The target was a DUF6538 domain-containing protein from Vibrionaceae, and its sequence here may cover only one domain.

Target sequence: MYLQKAPNGVYQTRICVPKPLQSFGYPFDIKVSLRTKERSEAIARNFIVANYLRLAIGSIDPSHPPKFAHFKSVLDQKIDNIRHTFAAESISYGHPKFRPFESGVIS

Starting binder, a nanobody numbered sequentially along its chain: QVQLQESGGGLVQPGGSLRLSCAASGSISSIDLVGWYRQAPGKQREPVAISPAGVSPGYAEPVKGRFTISRDNAQNKVYLQMNSLKPEDTAVYYCWLLSSSEMTFSWGQGTQVTVSS

A model of the two together, with the target as the first chain:
């Protein structure tokens, strides 16, 4: 699991999928764009996204994994929700203009 | 709606220790991620530690080996044990949580940590 810079300069996180899941049709790795070319912002976003990926993969029962297409569909929705906290002015960790959501509220 | 309240900040000498606490109020049906961020005056907020449910914690490089995050799910509390404190650890520390099932991302109000001789 680690932070990478893609060829287009946009940062992404990459996690290798455990080998038992690969035998059920999961890919070798999963990559998720952090939607930034700025390293300090990428580090902050990666901290949430990479650890969410560890949680998502760690929650799979390796003896009864869901089909990868289903797992990926759910994962993409959750990542998309996390990305909403990355709105340009809302997510920039050099700019004190915004805190993420107030305690316990999604709007 | 979950409210977060940090405590345990204060003034400490370099090499000292502090333990931050974060109390969550209200009902939490599922907590996927809990963590700590910090922000020093004039600097960007930066990650400190994160605890995914059922998976080993993650730490930012400047604090690895010195800080330990833990949680008490029965009491809905999150802790940050900070050892070997350095002046560059001076910041306001914020607790946060993410419940992906309820689609909530919550922040606390912060607690000041000052490391100065």
């Amino acid at each position: 699991m680690y932070l990478q810079k893609a060829p287009n300069g946009v940062y992404q996180t990459r996690i290798c999928v455990p080998k038992p899941l690969q035998s059920f049709g999961y890919p070798f790795d999963i990559k998720v764009s952090l939607r930034t070319k700025e390293r300090s912002e990428a580090i902050a976003r990666n901290f949430i996204v990479a650890n969410y990926l560890r949680l998502a993969i760690g929650s799979i029962d390796p003896s009864h994994p869901p089909k990868f297409a289903h797992f990926k569909s759910v994962l993409d929705q959750k990542i998309d929700n996390i990305r909403h906290t990355f709105a340009a002015e809302s997510i920039s960790y050099g700019h004190p203009k915004f805190r993420p959501f107030e305690s316990g509220v999604i709007s | 709606q979950v409210q977060l309240q940090e405590s345990g900040g204060g003034l400490v000498q370099p090499g000292g220790s502090l333990r931050l606490s974060c109390a969550a109020s209200g009902s939490i049906s599922s907590i996927d991620l809990v963590g700590w961020y910090r922000q020093a005056p004039g600097k960007q907020r930066e990650p400190v530690a994160i605890s995914p449910a059922g998976v080993s914690p993650g730490y930012a490089e400047p604090v690895k080996g010195r800080f330990t995050i833990s949680r008490d799910n029965a009491q809905n509390k999150v802790y940050l044990q900070m050892n070997s404190l350095k002046p560059e650890d001076t910041a306001v520390y914020y607790c946060w949580l993410l419940s992906s099932s309820e689609m909530t991302f919550s922040w606390g109000q912060g607690t000041q940590v000052t490391v100065s001789s």

All structures and outcomes were computed rather than measured, with each effect judged by comparing predicted interfaces.

## Mutant 1

For the binder mutations leucine 33 to tyrosine and alanine 53 to glutamine, predicted binding was sharply down. In CDR1, Leu33 had rested against target Tyr52, while Ala53 in CDR2 had grazed target Leu55. The mutant could not be placed reliably on the target, so no new contacts could explain the loss. The starting design remained the baseline.

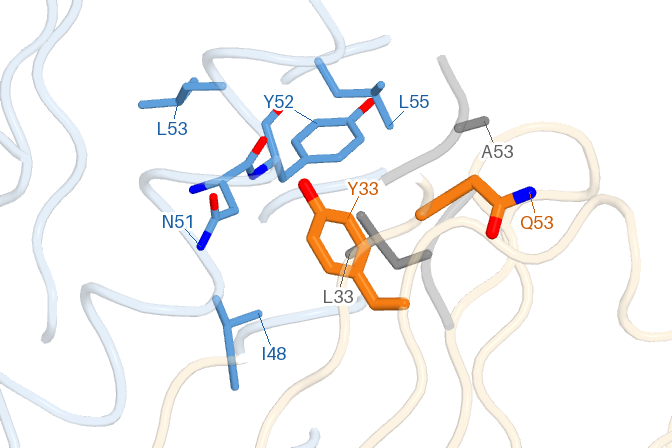
Leucine 33 to tyrosine and alanine 53 to glutamine, with old side chains in gray, new ones in orange and target residues, including Tyr52 and Leu55, in blue. In every panel, a dashed line is a polar contact in that particular model; the text counts only contacts that most of the models share.

## Mutant 2

Serine 100 to alanine with serine 101 to aspartate improved predicted binding. In CDR3, Ala100 kept the serine's packing against target Tyr52 and Lys78, added Ile82, and moved its backbone hydrogen bond from Lys78 to Asn81. Where Ser101 had only brushed target Lys78, Asp101 formed a salt bridge. Charge pairing and added nonpolar contact probably outweighed the contacts lost with target Val105 and Ile106 as the binder shifted. This mutant became the baseline.

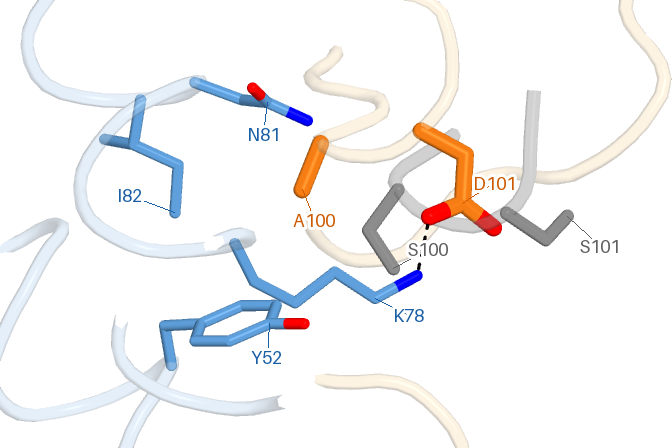
Serine 100 to alanine and serine 101 to aspartate, beside target Tyr52, Lys78, Asn81 and Ile82.

## Mutant 3

Taken together, glycine 58 to alanine and methionine 103 to glycine appeared to favor binding in the prediction. Ala58 in CDR2 stayed at the margin of the interface, and Gly103 reduced the methionine's packing against target Asn81 to a light touch. Elsewhere, binder Trp96 and Leu98 gained contact with target Ile48, and binder Asp101 gained a backbone hydrogen bond to target Asn81. Removing the long side chain may have let CDR3 settle closer. Both mutations were carried forward.

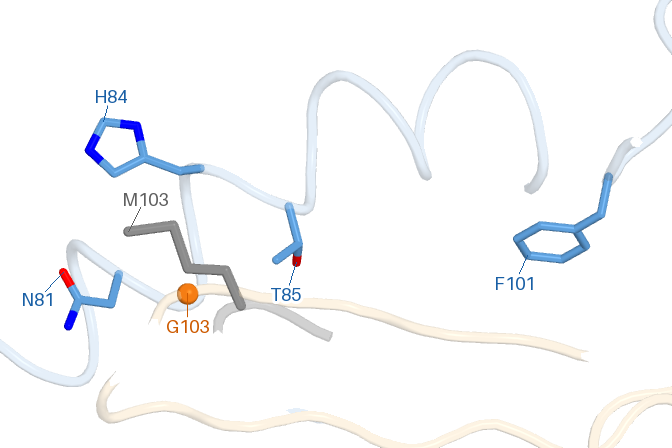
Methionine 103 to glycine, near target Asn81, His84 and Thr85.

## Mutant 4

With leucine 33 to tyrosine and proline 52 to alanine, the binder's predicted hold on the target loosened greatly. Leu33 had contacted target Ile48 and Tyr52, and Pro52 in CDR2 had lain against target Asn51 and Leu55. As with the earlier Tyr33 mutant, no dependable complex emerged. The ring may have been too bulky, although losing the proline could also have mattered. The baseline was kept.

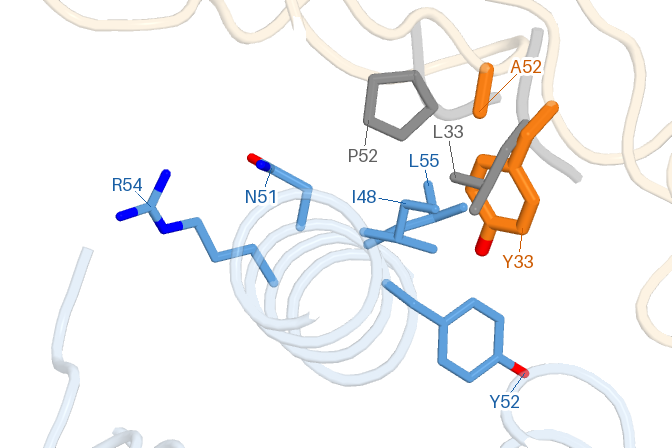
Leucine 33 to tyrosine and proline 52 to alanine, with target Ile48, Asn51, Tyr52 and Leu55.

## Mutant 5

The binder with proline 52 to lysine and phenylalanine 105 to glutamate was a much weaker predicted hit than the baseline and was set aside. Phe105 in CDR3 had packed against target Thr85 and Glu89. The mutant's placement was uncertain, but each mutation risked repulsion, Lys52 from target Arg54 and Glu105 from target Glu89.

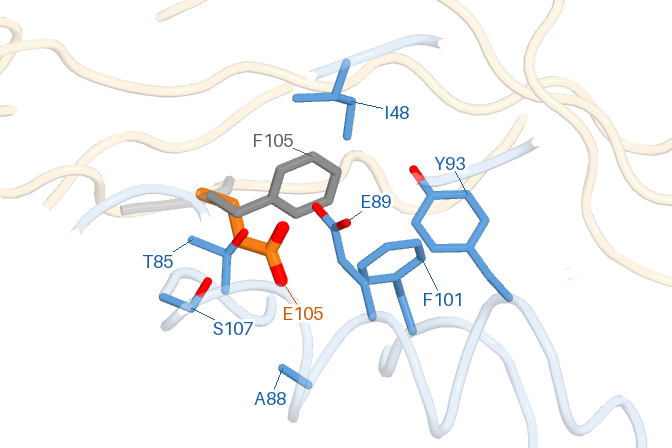
Phenylalanine 105 to glutamate, overlaid on the earlier design's pose near target Thr85 and Glu89.

## Mutant 6

For isoleucine 50 to serine with alanine 100 to leucine, predicted affinity was far lower than that of the baseline, which was retained. Ile50 in CDR2 had covered target Phe47 and Asn51. No trustworthy pose was obtained, but serine would offer less nonpolar surface there, and leucine might crowd the space among target Tyr52, Lys78 and Ile82.

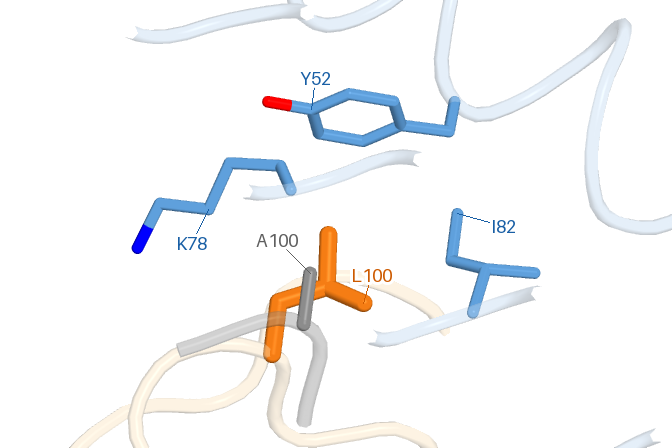
Alanine 100 to leucine, among target Tyr52, Lys78 and Ile82.

## Mutant 7

For tyrosine 59 to leucine and phenylalanine 105 to tyrosine, the call was a large drop in predicted binding. Leu59 in CDR2 lost a faint contact with target Phe47. Tyr105 stayed on target Thr85 but exchanged Glu89 for Gly104 and Ile106, making a backbone hydrogen bond with Gly104. The binder shifted, separating its Gln44 from target Ser40 and its Leu98 from target Ile48. The new contacts apparently did not compensate, and neither mutation was kept.

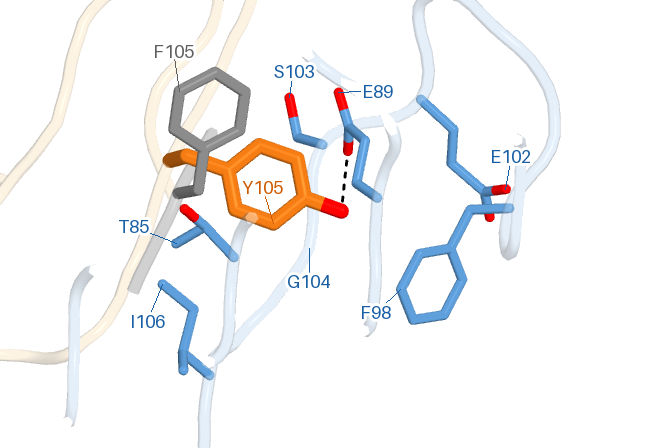
Phenylalanine 105 to tyrosine, near target Thr85, Glu89, Gly104 and Ile106.

## Mutant 8

Aspartate 101 to proline with phenylalanine 105 to leucine severely impaired modelled binding. Pro101 made a backbone hydrogen bond to target Lys78 in place of the salt bridge, and Leu105 retained target Thr85 but not Glu89. In the altered pose, binder Tyr37 reached target Ala44 and Phe47, but binder Ala100 left target Tyr52 and Lys78. Disruption around that lysine plausibly contributed to the loss. The baseline stood.

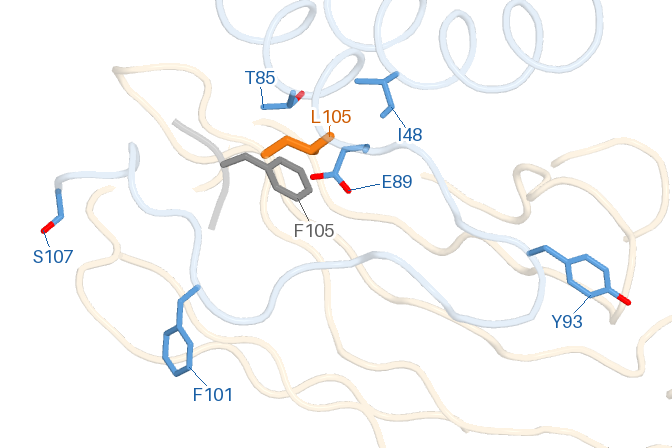
Phenylalanine 105 to leucine, near target Ile48, Thr85 and Glu89.

## Mutant 9

As a pair, proline 52 to glutamate and tyrosine 59 to tryptophan appeared to disfavor binding strongly in the prediction, and they were dropped. They replaced a compact ring against target Asn51 and Leu55 with a flexible acid, and enlarged a residue near target Phe47. Without a credible pose the cause remained open, but neither charge at binder position 52 had fared well.

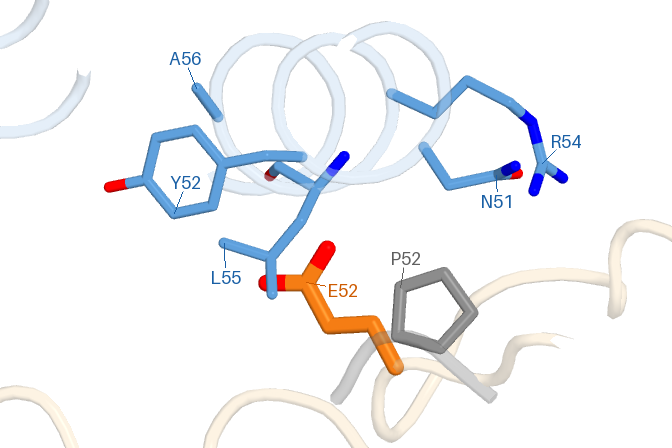
Proline 52 to glutamate, overlaid on the earlier design's pose near target Asn51, Arg54 and Leu55.

## Mutant 10

With alanine 53 to arginine and phenylalanine 105 to glutamine, the predicted hold tightened. Arg53 packed against target Leu55, which alanine had scarcely reached, presumably using the nonpolar stem of its side chain. Gln105 gave up target Glu89 but stayed against Thr85 and added a hydrogen bond that the phenyl ring could not make. Either gain may have offset the contacts lost elsewhere with target Ser40, Ile48 and Tyr93. This mutant became the baseline.

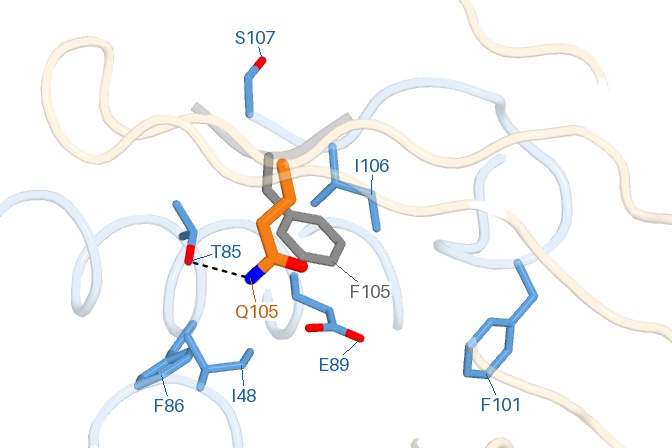
Phenylalanine 105 to glutamine, near target Thr85, Phe86 and Glu89.

## Mutant 11

The binder with proline 52 to valine and alanine 100 to isoleucine was predicted to be a far weaker hit than the baseline and was not retained. Both new residues kept their predecessors' contacts. However, the pose moved: binder Asp32 slid from target Tyr52 to Leu55, and binder Leu33 lost target Ile48 and Tyr52. The branched side chains may have been accommodated at the expense of CDR1.

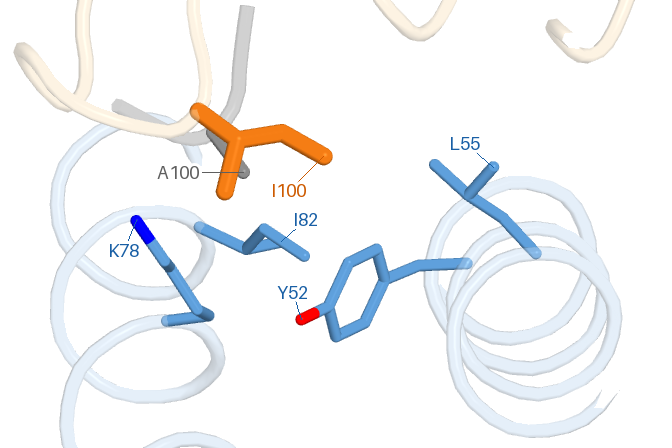
Alanine 100 to isoleucine, with target Tyr52, Leu55, Lys78 and Ile82.

## Mutant 12

For isoleucine 50 to tyrosine with tryptophan 96 to isoleucine, computed affinity was much lower. As the binder shifted, Tyr50 stayed on target Phe47 and traded Asn51 for Ile48. Ile96 made no consistent contact, whereas Trp96 had leaned on target Ile48. Losing the broad indole or placing a hydroxyl by this nonpolar patch could each have been costly. The baseline was unchanged.

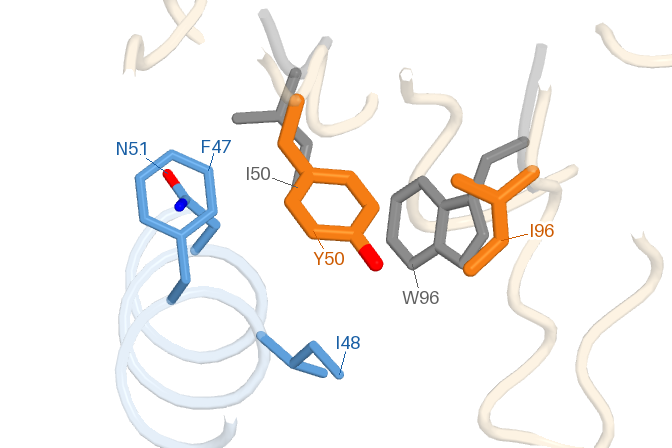
Isoleucine 50 to tyrosine and tryptophan 96 to isoleucine, beside target Phe47, Ile48 and Asn51.

## Mutant 13

For arginine 53 to serine and valine 55 to serine, predicted binding was down. Both original CDR2 residues had packed against target Leu55, and Val55 also against target Arg54. The serines only skimmed this surface, and binder Pro52 lost target Asn51. Short polar side chains probably covered this part of the helix too poorly, and neither was adopted.

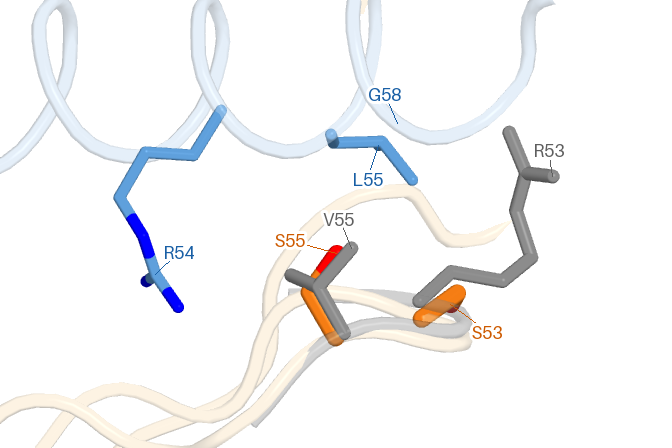
Valine 55 to serine and arginine 53 to serine, beside target Arg54, Leu55 and Gly58.

## Mutant 14

Serine 29 to alanine with glutamine 105 to glutamate did not appreciably move predicted binding, and the baseline stayed. Binder position 29 made no stable contact in either form. Glu105 remained against target Thr85 but lost the hydrogen bond and lay near the like charge of target Glu89, while binder Arg53 shifted off target Leu55. The contacts did not explain why these changes were tolerated.

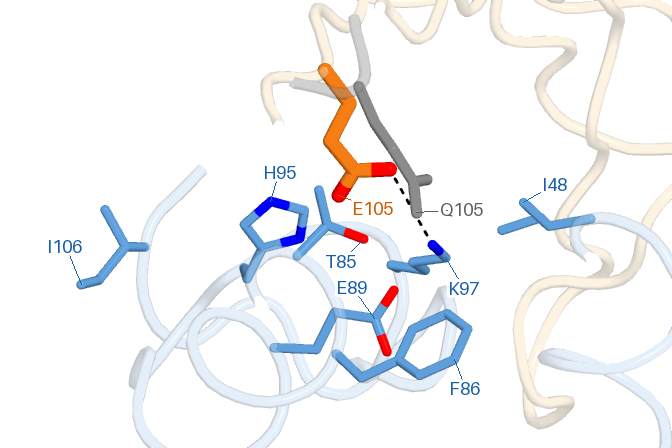
Glutamine 105 to glutamate, near target Thr85, Glu89 and Lys97.

## Mutant 15

Taken together, isoleucine 50 to phenylalanine and glycine 103 to proline appeared neutral for predicted binding. Phe50 kept target Phe47 and Asn51 and added Ile48, while Pro103 met target Asn81 and Thr85 more fully than glycine had. The pose changed and binder Leu33 lost target Tyr52, so gains and losses may have cancelled. The pair was not carried forward.

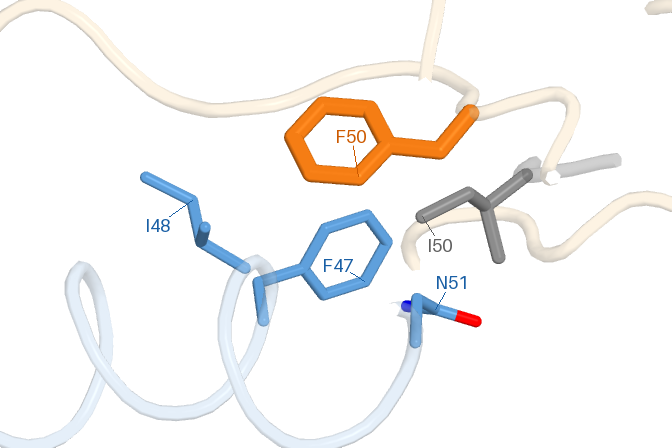
Isoleucine 50 to phenylalanine, beside target Phe47, Ile48 and Asn51.

## Mutant 16

With serine 56 to glycine and alanine 100 to leucine, the modelled hold loosened. Gly56 in CDR2 kept the backbone hydrogen bond to target Arg54 but lacked the one from serine's hydroxyl. Leu100 preserved the alanine's contacts, yet binder Asp32, Leu33 and Arg53 came away from target Tyr52, Ile48 and Leu55, respectively. The larger residue may have acted as a wedge. The baseline was retained.

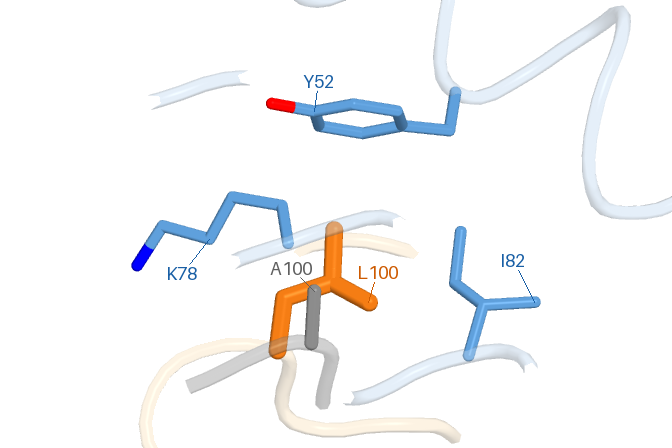
Alanine 100 to leucine, with target Tyr52, Lys78 and Ile82.

## Mutant 17

The binder with proline 57 to lysine and alanine 100 to isoleucine was a weaker predicted hit than the baseline and was discarded. Lys57 in CDR2 lost the proline's slight contact with target Arg54. Ile100 kept its local partners, but the same Asp32, Leu33 and Arg53 contacts of the binder disappeared as in mutant 16. This recurrence with a different accompanying mutation suggested that bulk at position 100 displaced the binder.

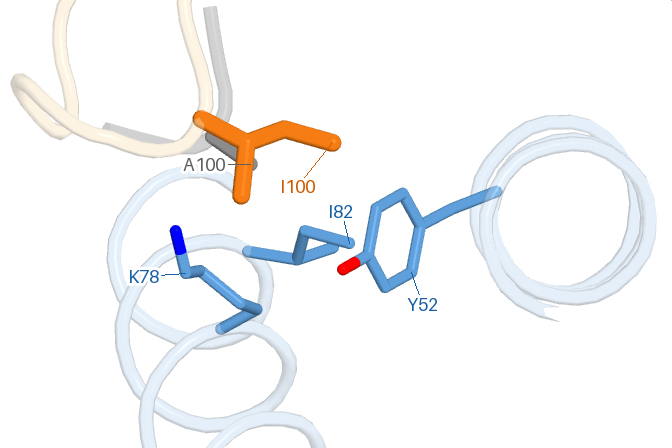
Alanine 100 to isoleucine, among target Tyr52, Lys78 and Ile82.

## Mutant 18

For aspartate 32 to tyrosine with serine 106 to threonine, expected affinity was far lower, and the baseline stood. Tyr32 kept target Tyr52 and also reached Leu55, while binder position 106 had no lasting contact before or after. Binder Arg53 lost target Leu55 and binder Leu33 lost target Ile48, so the new ring may have competed with its neighbors for space.

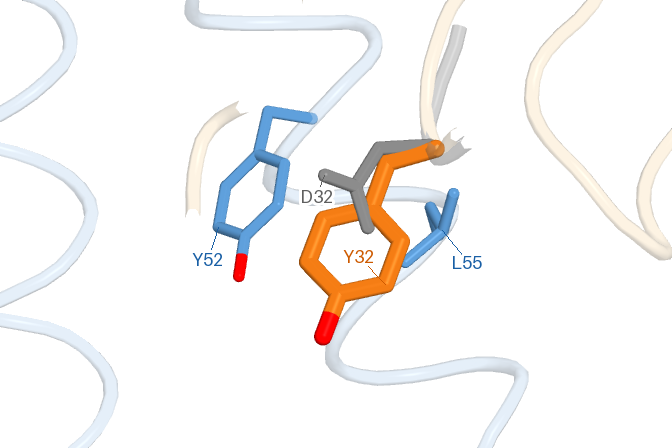
Aspartate 32 to tyrosine, beside target Tyr52 and Leu55.

## Mutant 19

For proline 52 to arginine and glycine 103 to leucine, predicted binding was steeply down. Arg52 retained target Asn51 and Leu55 but brought its positive charge close to target Arg54. Leu103 restored bulk against target Asn81. The pose shifted, and binder Leu33, Arg53 and Val55 lost target Ile48, Leu55 and Arg54, respectively. Repulsion and crowding were both plausible causes, and neither mutation was kept.

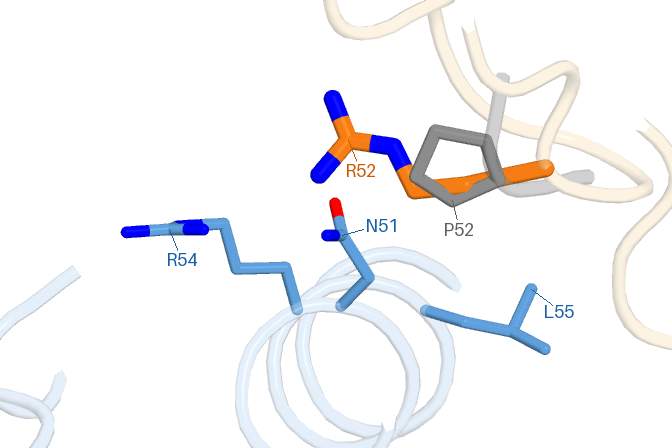
Proline 52 to arginine, beside target Asn51, Arg54 and Leu55.

## Final design and target preferences

Mutant 10 was the best design, with predicted binding far better than at the start. It carried alanine 53 to arginine, glycine 58 to alanine, serine 100 to alanine, serine 101 to aspartate, methionine 103 to glycine and phenylalanine 105 to glutamine.

Final sequence: QVQLQESGGGLVQPGGSLRLSCAASGSISSIDLVGWYRQAPGKQREPVAISPRGVSPAYAEPVKGRFTISRDNAQNKVYLQMNSLKPEDTAVYYCWLLSADEGTQSWGQGTQVTVSS

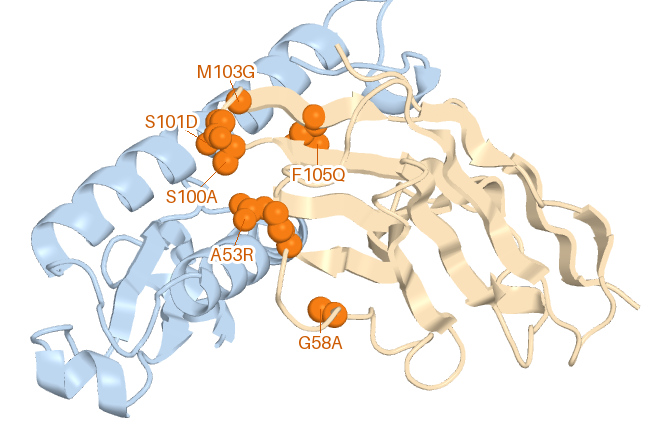
The final complex, with the target in pale blue, the binder in pale orange and side chains that differ from the start as orange spheres.

Because mutations came in pairs, preferences at single positions remained inferences. Against the target's helical surface from Phe47 to Leu55, the predictions favored nonpolar packing from binder Leu33, Pro52, Val55 and Trp96, with isoleucine or possibly phenylalanine at position 50. They also favored a long side chain at binder position 53 to reach target Leu55, and a serine at 56 to hydrogen-bond with target Arg54.

From target Lys78 to Thr85, the predictions favored a CDR3 with a small alanine at 100, an acid at 101 to pair with the lysine, a compact glycine or proline at 103, and a polar glutamine at 105, where glutamate was tolerated. They disfavored every mutant that replaced binder Pro52, enlarged Ala100 or put tyrosine at position 32 or 33. Overall, they favored side chains that left all three binder loops seated together over added bulk that cost a neighboring loop its contacts.